# Binding a helical surface of YjbR with a minibinder

The target was the YjbR protein from Clostridia, represented by a sequence that may be one domain of it.

Target sequence: MKTEDIKAYCQSKNRAYEDHPFGDIPVCYKLNGKIFAQIYPLEEDRKITLKCSRDAGDFYRQVYPGIVVRGYHCPPVQQPFWNTVYHDRLPDEELLNMIDHAYEQVLHSFSRKVQKELETEPSETEEEECSDLEKKKRKKN

The starting design was a helical minibinder of 63 residues: MTVFEELLEKFERIVKGKNSPKYKKNLKALAREIARAARNGEVSIKAARELYKAVKKSLREAQ

This is the structural model for those sequences.
Amino acid sequence: MKTEDIKAYCQSKNRAYEDHPFGDIPVCYKLNGKIFAQIYPLEEDRKITLKCSRDAGDFYRQVYPGIVVRGYHCPPVQQPFWNTVYHDRLPDEELLNMIDHAYEQVLHSFSRKVQKELETEPSETEEEECSDLEKKKRKKN
Amino acid sequence: MTVFEELLEKFERIVKGKNSPKYKKNLKALAREIARAARNGEVSIKAARELYKAVKKSLREAQ
């Protein structure tokens, strides 16, 4: 998958948003303040670091040796819960499944109450664009 | 019988024998077998992932 397609997929997740807590690279996608994806769009070394459960992360590393590796850009205690994925060597469907898993891990890390709020409340970002277009039309009249 | 169904039955059989001295060894071997089956395309990645997680959970509970 191209970097732009991966970004679009991350952005399509409910209430997901782009952020840059570490500067231009990696490009991060968050849910309610927590990162689920970190995109490294370097042409020579394209990769994505994804949140995972300890056991699912271990599973993916065994199924895709050399393609899915333990995350190493975080403290050792956190490394089992992050995988770095060289996604150019994966089927696109499997990458999308790993992004889904990453999103679900972050979602389920919140309380049941917070999960319900995230699932049922409308996204303010999705409504903002339409409002701006309506204001522009009225201004021309 | 599908490969997934064979792996699930093996898991159930191992769990029924949880007092066996080979219990932990059998769980470890099954986890590797599940990962190999997924890599070889014999089981869907999603199904293998969930069974793998269940096997690893049982292994942790035995320690």
């Amino acid at each position: 998958m191209k970097t732009e397609d991966i970004k679009a997929y991350c952005q399509s997740k409910n209430r997901a948003y782009e952020d840059h807590p570490f500067g231009d690279i990696p490009v991060c996608y968050k849910l309610n303040g927590k990162i689920f994806a970190q995109i490294y769009p370097l042409e020579e070394d394209r990769k994505i670091t994804l949140k995972c459960s300890r056991d699912a992360g271990d599973f993916y590393r065994q199924v895709y040796p050399g393609i899915v590796v333990r995350g190493y850009h975080c403290p050792p205690v956190q490394q089992p819960f992050w995988n770095t994925v060289y996604h150019d060597r994966l089927p696109d469907e499997e990458l999308l499944n790993m992004i889904d898993h990453a999103y679900e891990q972050v979602l389920h890390s919140f309380s049941r109450k917070v999960q319900k709020e995230l699932e049922t409340e409308p996204s303010e970002t999705e409504e903002e664009e339409c409002s701006d277009l309506e204001k522009k039309k009225r201004k021309k009249n | 019988m599908t490969v997934f169904e064979e792996l699930l039955e093996k898991f159930e059989r191992i769990v029924k024998g949880k007092n066996s001295p080979k219990y932990k060894k059998n769980l470890k071997a099954l986890a590797r077998e599940i990962a190999r089956a997924a890599r070889n395309g014999e089981v869907s990645i999603k199904a293998a992932r969930e069974l793998y997680k269940a096997v690893k959970k049982s292994l942790r509970e035995a320690q």

The site on the target comprised Asp55, Ala56, Asp58, Phe59, Tyr60, Gln62, Val63 and Glu94 in helices, with Tyr64 and Pro65 in a loop. All structures and binding outcomes were computed, and none was backed by experiment. Each round altered the best design so far, called the baseline.

## Round 1: Ile45→Val, Ala48→Gly and Tyr52→Phe

With Ile45→Val, Ala48→Gly and Tyr52→Phe in the binder's third helix, predicted affinity increased. Val45 kept isoleucine's contacts with target Phe59 and Glu94, while Gly48 only grazed the Phe59 ring that alanine had rested against. Tyr52 had packed on Phe59 and hydrogen-bonded to target Asp58 and Gln62. Without the hydroxyl, Phe52 lay against all three and Asp55.

Each substitution removed a little bulk, perhaps easing the fit around Phe59, but this round could not apportion the credit. All three entered the baseline.

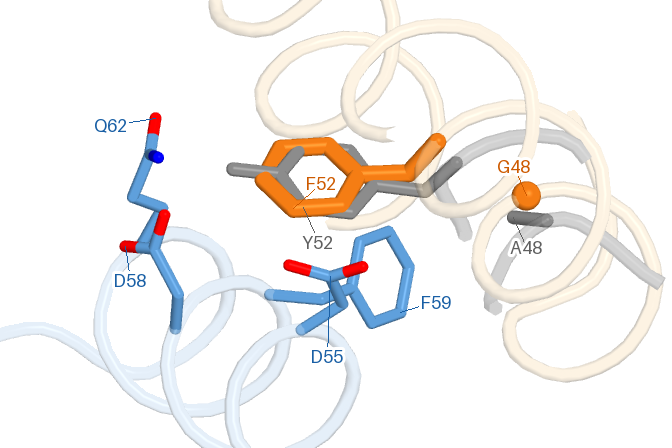
Tyr52→Phe and Ala48→Gly beside target Asp55, Asp58, Phe59 and Gln62, with old side chains gray, new ones orange and target residues blue. Only one of the repeated predictions is pictured each time, with dashes for its possible hydrogen bonds; the description keeps to bonds found in a majority of the models.

## Round 2: Ala35→Glu

What Ala35→Glu produced, in the second helix, was much weaker predicted binding. Alanine had packed against target Gln62. Glutamate also reached Phe59, but brought its negative charge close to target Asp58, which lost its salt bridge with binder Lys56 and its contact with binder Phe52. Repulsion between the carboxylates was the likely cause, and Ala35 stayed.

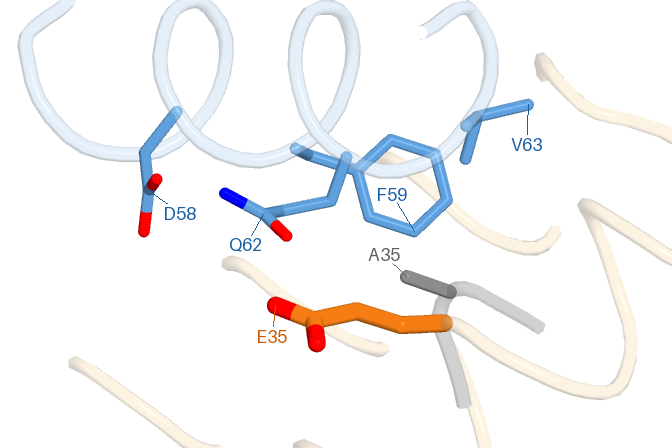
Ala35→Glu near target Asp58, Phe59, Gln62 and Val63.

## Round 3: Ala38→Leu

Predicted binding by the Ala38→Leu variant trailed the baseline by a wide margin. In the second helix, Ala38 had set its methyl group against target Phe59; with leucine, the binder could not be placed reliably. The space probably could not hold a larger side chain, however hydrophobic, and alanine was kept.

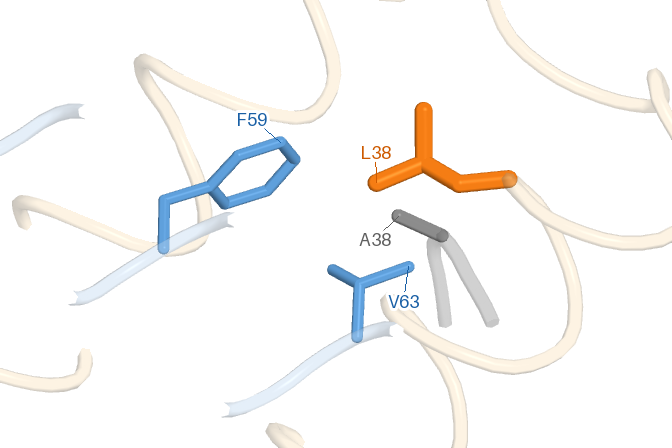
Ala38→Leu beside target Phe59 and Val63.

## Round 4: Asn19→Lys

With Asn19→Lys, modelled binding stayed about where it was. Neither residue made lasting contact with the target from this binder loop, so the added charge apparently had no partner. The substitution was not adopted.

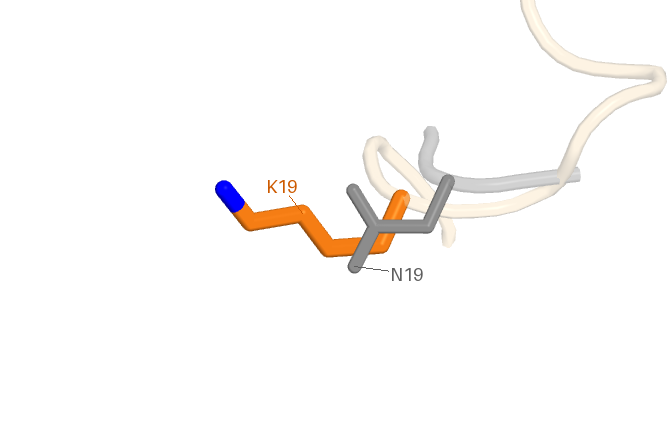
Asn19→Lys, with no target residue near enough to be drawn.

## Round 5: Ala38→Phe

Ala38→Phe came out far behind the baseline in predicted binding. Alanine's contact with target Phe59 gave way to a complex with no dependable arrangement. Aromatic rings can stack favorably, but they need room, and this result, like that for leucine, suggested there was little. Ala38 remained.

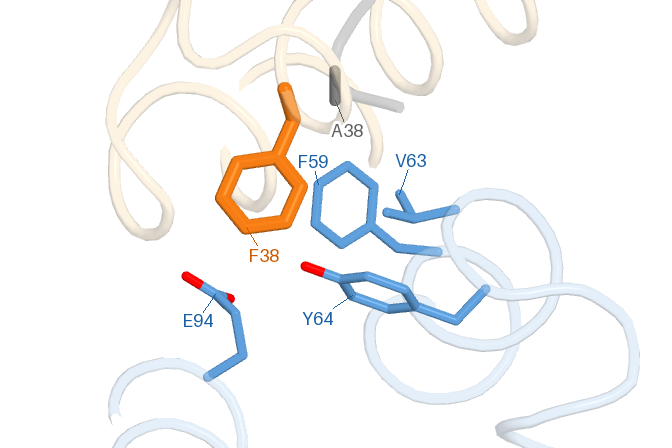
Ala38→Phe amid target Phe59, Val63, Tyr64 and Glu94.

## Round 6: Gly48→Ala

Compared with the baseline, Gly48→Ala produced looser predicted binding. The restored methyl packed on target Phe59, which glycine had scarcely reached. However, binder Ala38 shifted from Phe59 to Val63, and binder Arg49 lost its contact with target Ala56.

This reversal isolated one substitution from the first round and showed that glycine helped in this background. Although alanine usually stabilizes a helix better, even a methyl here seemed to disturb the seating of its neighbors. Gly48 was retained.

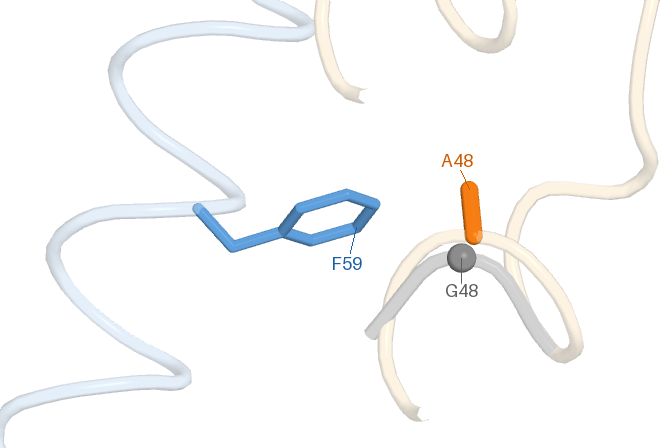
Gly48→Ala against target Phe59.

## Round 7: Lys56→Arg

With Lys56→Arg in the third helix, expected affinity held roughly steady. Lysine had packed on target Asp55 and formed a salt bridge with Asp58. Arginine's broader charged group paired with both aspartates, while binder Phe52 lost contact with Asp58. The additional ion pair brought no evident benefit, possibly because water competed for these charges. Lys56 stayed.

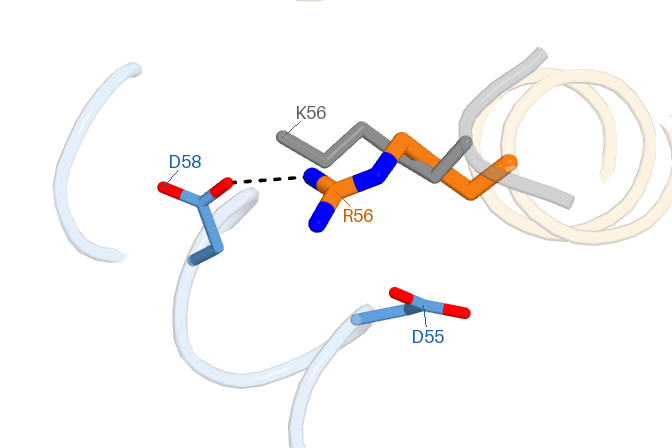
Lys56→Arg facing target Asp55 and Asp58.

## Round 8: Phe52→Glu

Phe52→Glu gave far weaker predicted binding. The ring had covered target Asp55, Asp58, Phe59 and Gln62, whereas the glutamate variant had no well-defined position on the target. Losing a broad nonpolar surface and placing an acid near two aspartates could both have contributed. Phe52 was kept.

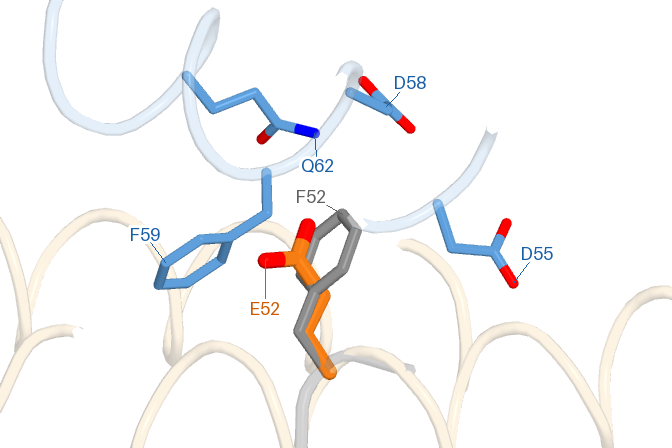
Phe52→Glu, with the variant superimposed on the earlier design's pose, near target Asp55, Asp58, Phe59 and Gln62.

## Round 9: Ala35→Ser, Ala38→Val and Arg49→Pro

The variant with Ala35→Ser, Ala38→Val and Arg49→Pro fell well short of the baseline in modelled binding. The alanines had touched target Gln62 and Phe59, respectively. Arg49 had lain across target Ala56, Phe59 and Tyr60, hydrogen-bonding to the last.

No trustworthy complex emerged. Proline could have distorted the third helix and valine could have crowded Phe59, but their effects could not be separated from each other or from serine's. None was carried forward.

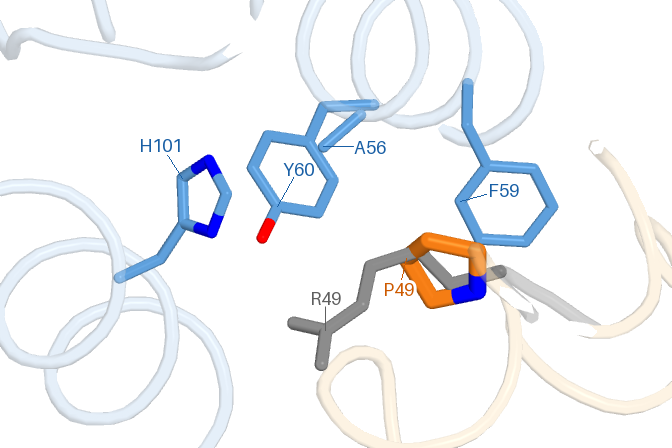
Arg49→Pro near target Ala56, Phe59, Tyr60 and His101.

## Round 10: Arg39→Tyr, Phe52→His and Lys56→Ile

With Arg39→Tyr, Phe52→His and Lys56→Ile, predicted binding dropped sharply. Tyr39, in the second helix, kept arginine's packing on target Val63 and Pro65 but lost its hydrogen bond to the Gln62 backbone. The smaller, more polar His52 retained only Phe59 among the contacts of phenylalanine. Ile56 touched target Asp55 but could not pair with Asp58.

The binder also shifted on the target. With several interactions lost together, no single substitution could be blamed, and the baseline stood.

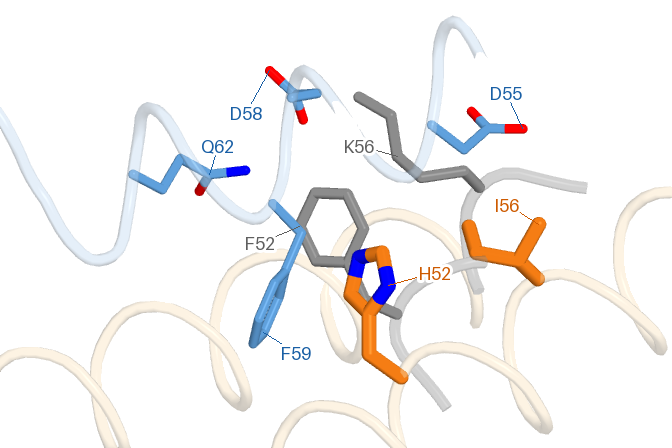
Phe52→His and Lys56→Ile beside target Asp55, Asp58, Phe59 and Gln62.

## Round 11: Arg39→Asn

In the predictions, Arg39→Asn finished far behind the baseline. Asparagine still packed on target Val63 and hydrogen-bonded to its backbone, but it lost arginine's contact with Pro65 and the bond to the Gln62 backbone. The shorter side chain apparently could not span this edge of the site, and Arg39 was retained.

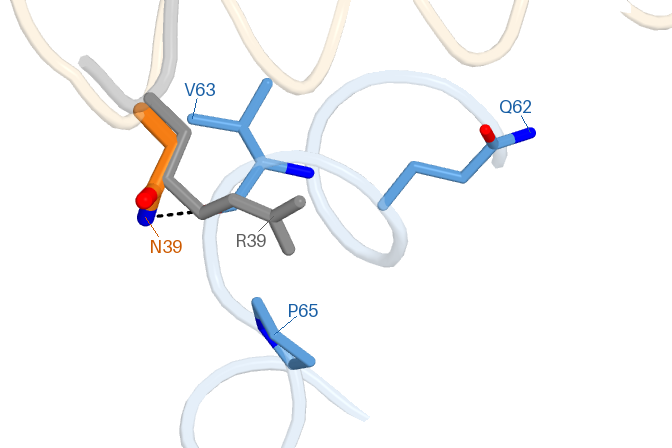
Arg39→Asn beside target Gln62, Val63 and Pro65.

## Round 12: Ala35→Ser, Gly48→Trp and Lys53→Phe

Together, Ala35→Ser, Gly48→Trp and Lys53→Phe produced much looser predicted binding than the baseline. Ser35 gave up alanine's packing on target Gln62 and only brushed Phe59. Trp48 spread over target Ala56, Phe59 and Tyr60. Phe53, in the third helix, packed on target Ala56 and His101, where lysine had merely skimmed Asp55 and Ala56.

The binder moved, losing its contacts from Arg39 to target Pro65 and from Val45 to target Glu94. Displacement by tryptophan would fit the result with Ala48, though this combination could not establish it. All three were discarded.

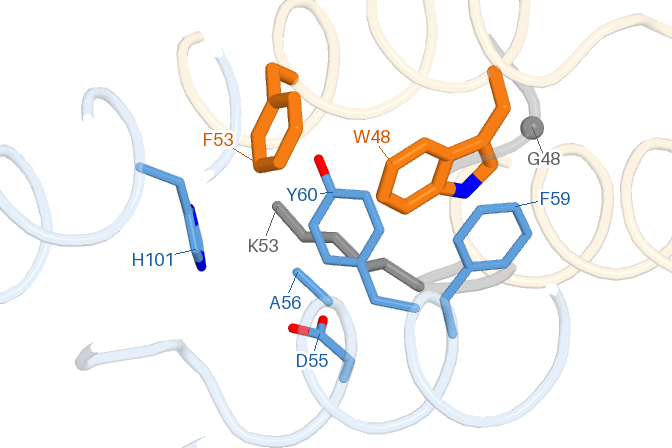
Gly48→Trp and Lys53→Phe near target Asp55, Ala56, Phe59, Tyr60 and His101.

## Round 13: Arg49→Leu

With Arg49→Leu in the third helix, predicted affinity rose. Leucine kept arginine's packing on target Ala56 and Phe59 but gave up both the contact and the hydrogen bond with Tyr60. Binder Ala35 gained a contact with Phe59, while Val45 lost one.

This nonpolar patch probably suited a compact, helix-favoring hydrocarbon better than a flexible, charged side chain that was costly to strip of water. Leu49 joined the baseline.

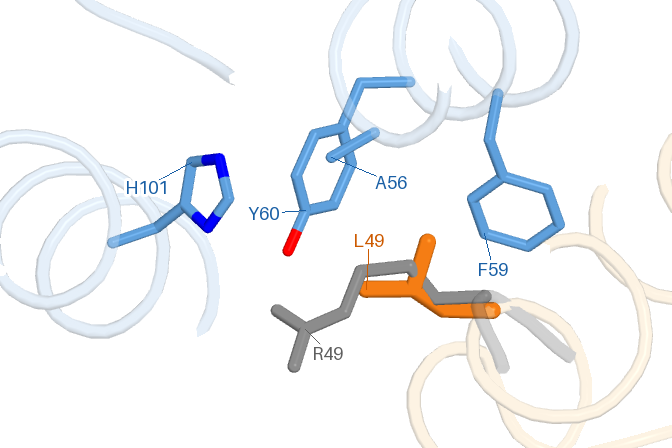
Arg49→Leu near target Ala56, Phe59, Tyr60 and His101.

## Round 14: Lys56→Met

Lys56→Met left predicted binding essentially unaltered. Methionine preserved the packing on target Asp55 but lost the salt bridge to Asp58, and binder Phe52 also lost touch with Asp58. Together with the arginine result, this suggested that charge here contributed little overall. Lys56 was left in place.

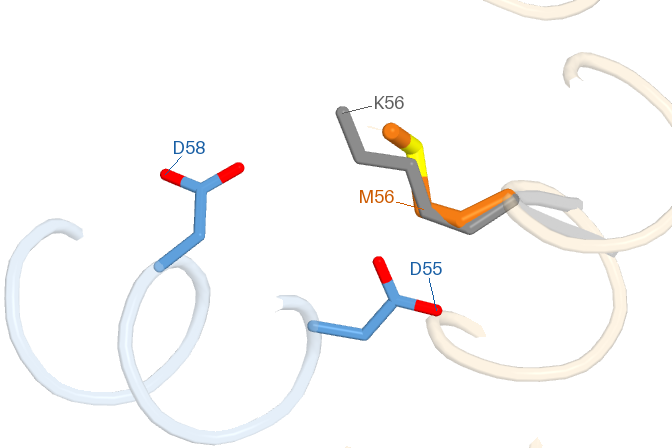
Lys56→Met beside target Asp55 and Asp58.

## Round 15: Gly48→Met, Phe52→Leu and Lys56→Arg

Computed binding by the variant with Gly48→Met, Phe52→Leu and Lys56→Arg lagged far behind the baseline. All three positions left the surface around target Asp55, Asp58 and Phe59 as the binder docked differently. Met48 met target Tyr9 and Leu96, and Leu52 met Ala8, Tyr9 and Ser12. Arg56 formed salt bridges with target Glu4 and Glu18 but approached the positive Lys7.

Arg56 alone had been tolerated earlier, so added bulk at 48, loss of the ring at 52, or both were the likelier causes. The baseline was unchanged.

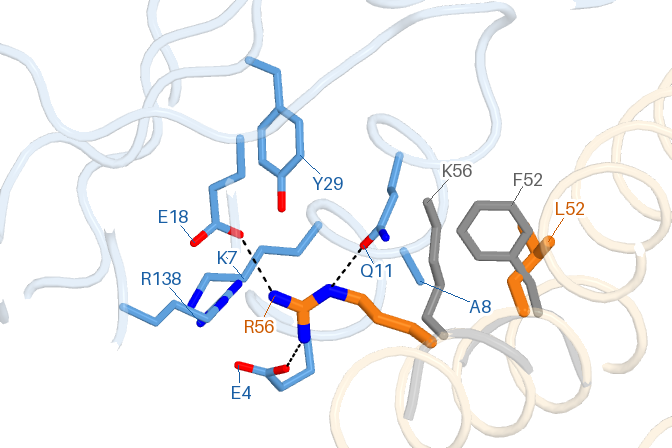
Lys56→Arg and Phe52→Leu, with the old binder superimposed on the new pose, near target Glu4, Lys7, Ala8, Gln11, Glu18, Tyr29 and Arg138.

## Round 16: Lys46→Pro

With Lys46→Pro, predicted binding stayed about level. Lysine had made no consistent target contact, and proline only grazed target Asn97. Its position near the start of the third helix, where proline is most easily accommodated, may have explained the tolerance. It was not adopted.

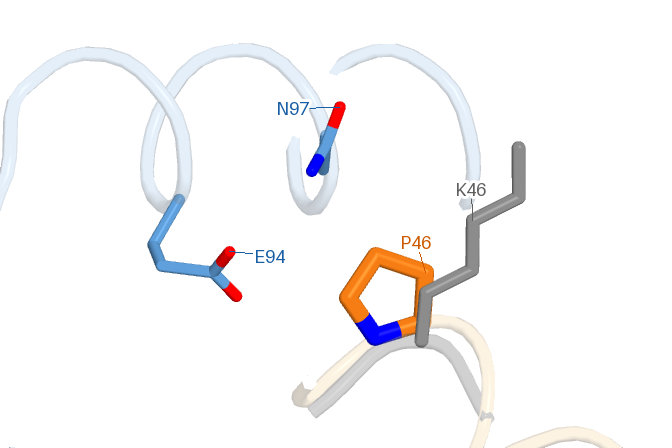
Lys46→Pro near target Glu94 and Asn97.

## The final design

The best design came from round 13 and carried Ile45→Val, Ala48→Gly, Arg49→Leu and Tyr52→Phe. Its interface was modelled with confidence, and its predicted binding far exceeded that of the starting design.

Final sequence: MTVFEELLEKFERIVKGKNSPKYKKNLKALAREIARAARNGEVSVKAGLELFKAVKKSLREAQ

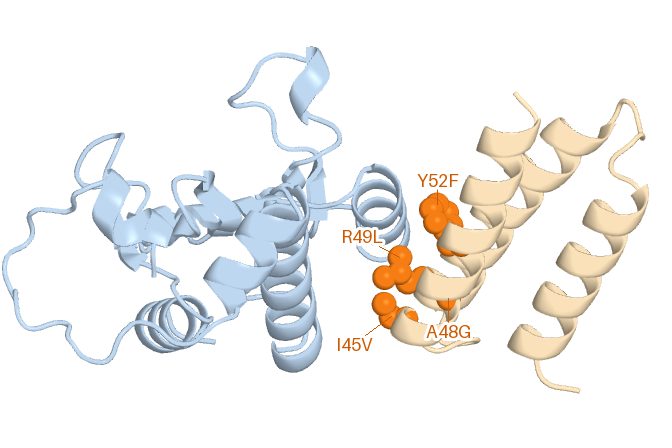
The whole final complex, with the target pale blue, the binder pale orange and the side chains that differ from the start as orange spheres.

## What the target wants from a binder

The predictions favored a close, largely nonpolar fit around target Phe59. On the binder, this meant small alanines at 35 and 38, glycine at 48, leucine at 49 and a phenyl ring at 52. The long Arg39 covered target Val63 and Pro65 at one edge. Val45 touched target Glu94 and Arg60 paired with target Asp55, although neither was tested alone. Position 56 accepted lysine, arginine or methionine, all long enough to lie against Asp55, while positions 19 and 46 tolerated the substitutions tried.

The predictions disfavored bulk at 38 or 48, the short asparagine at 39, and acidic side chains at 35 or 52, near the target's aspartates. Extra contacts and salt bridges did not reliably improve modelled binding; leaving room for Phe59 appeared to matter more.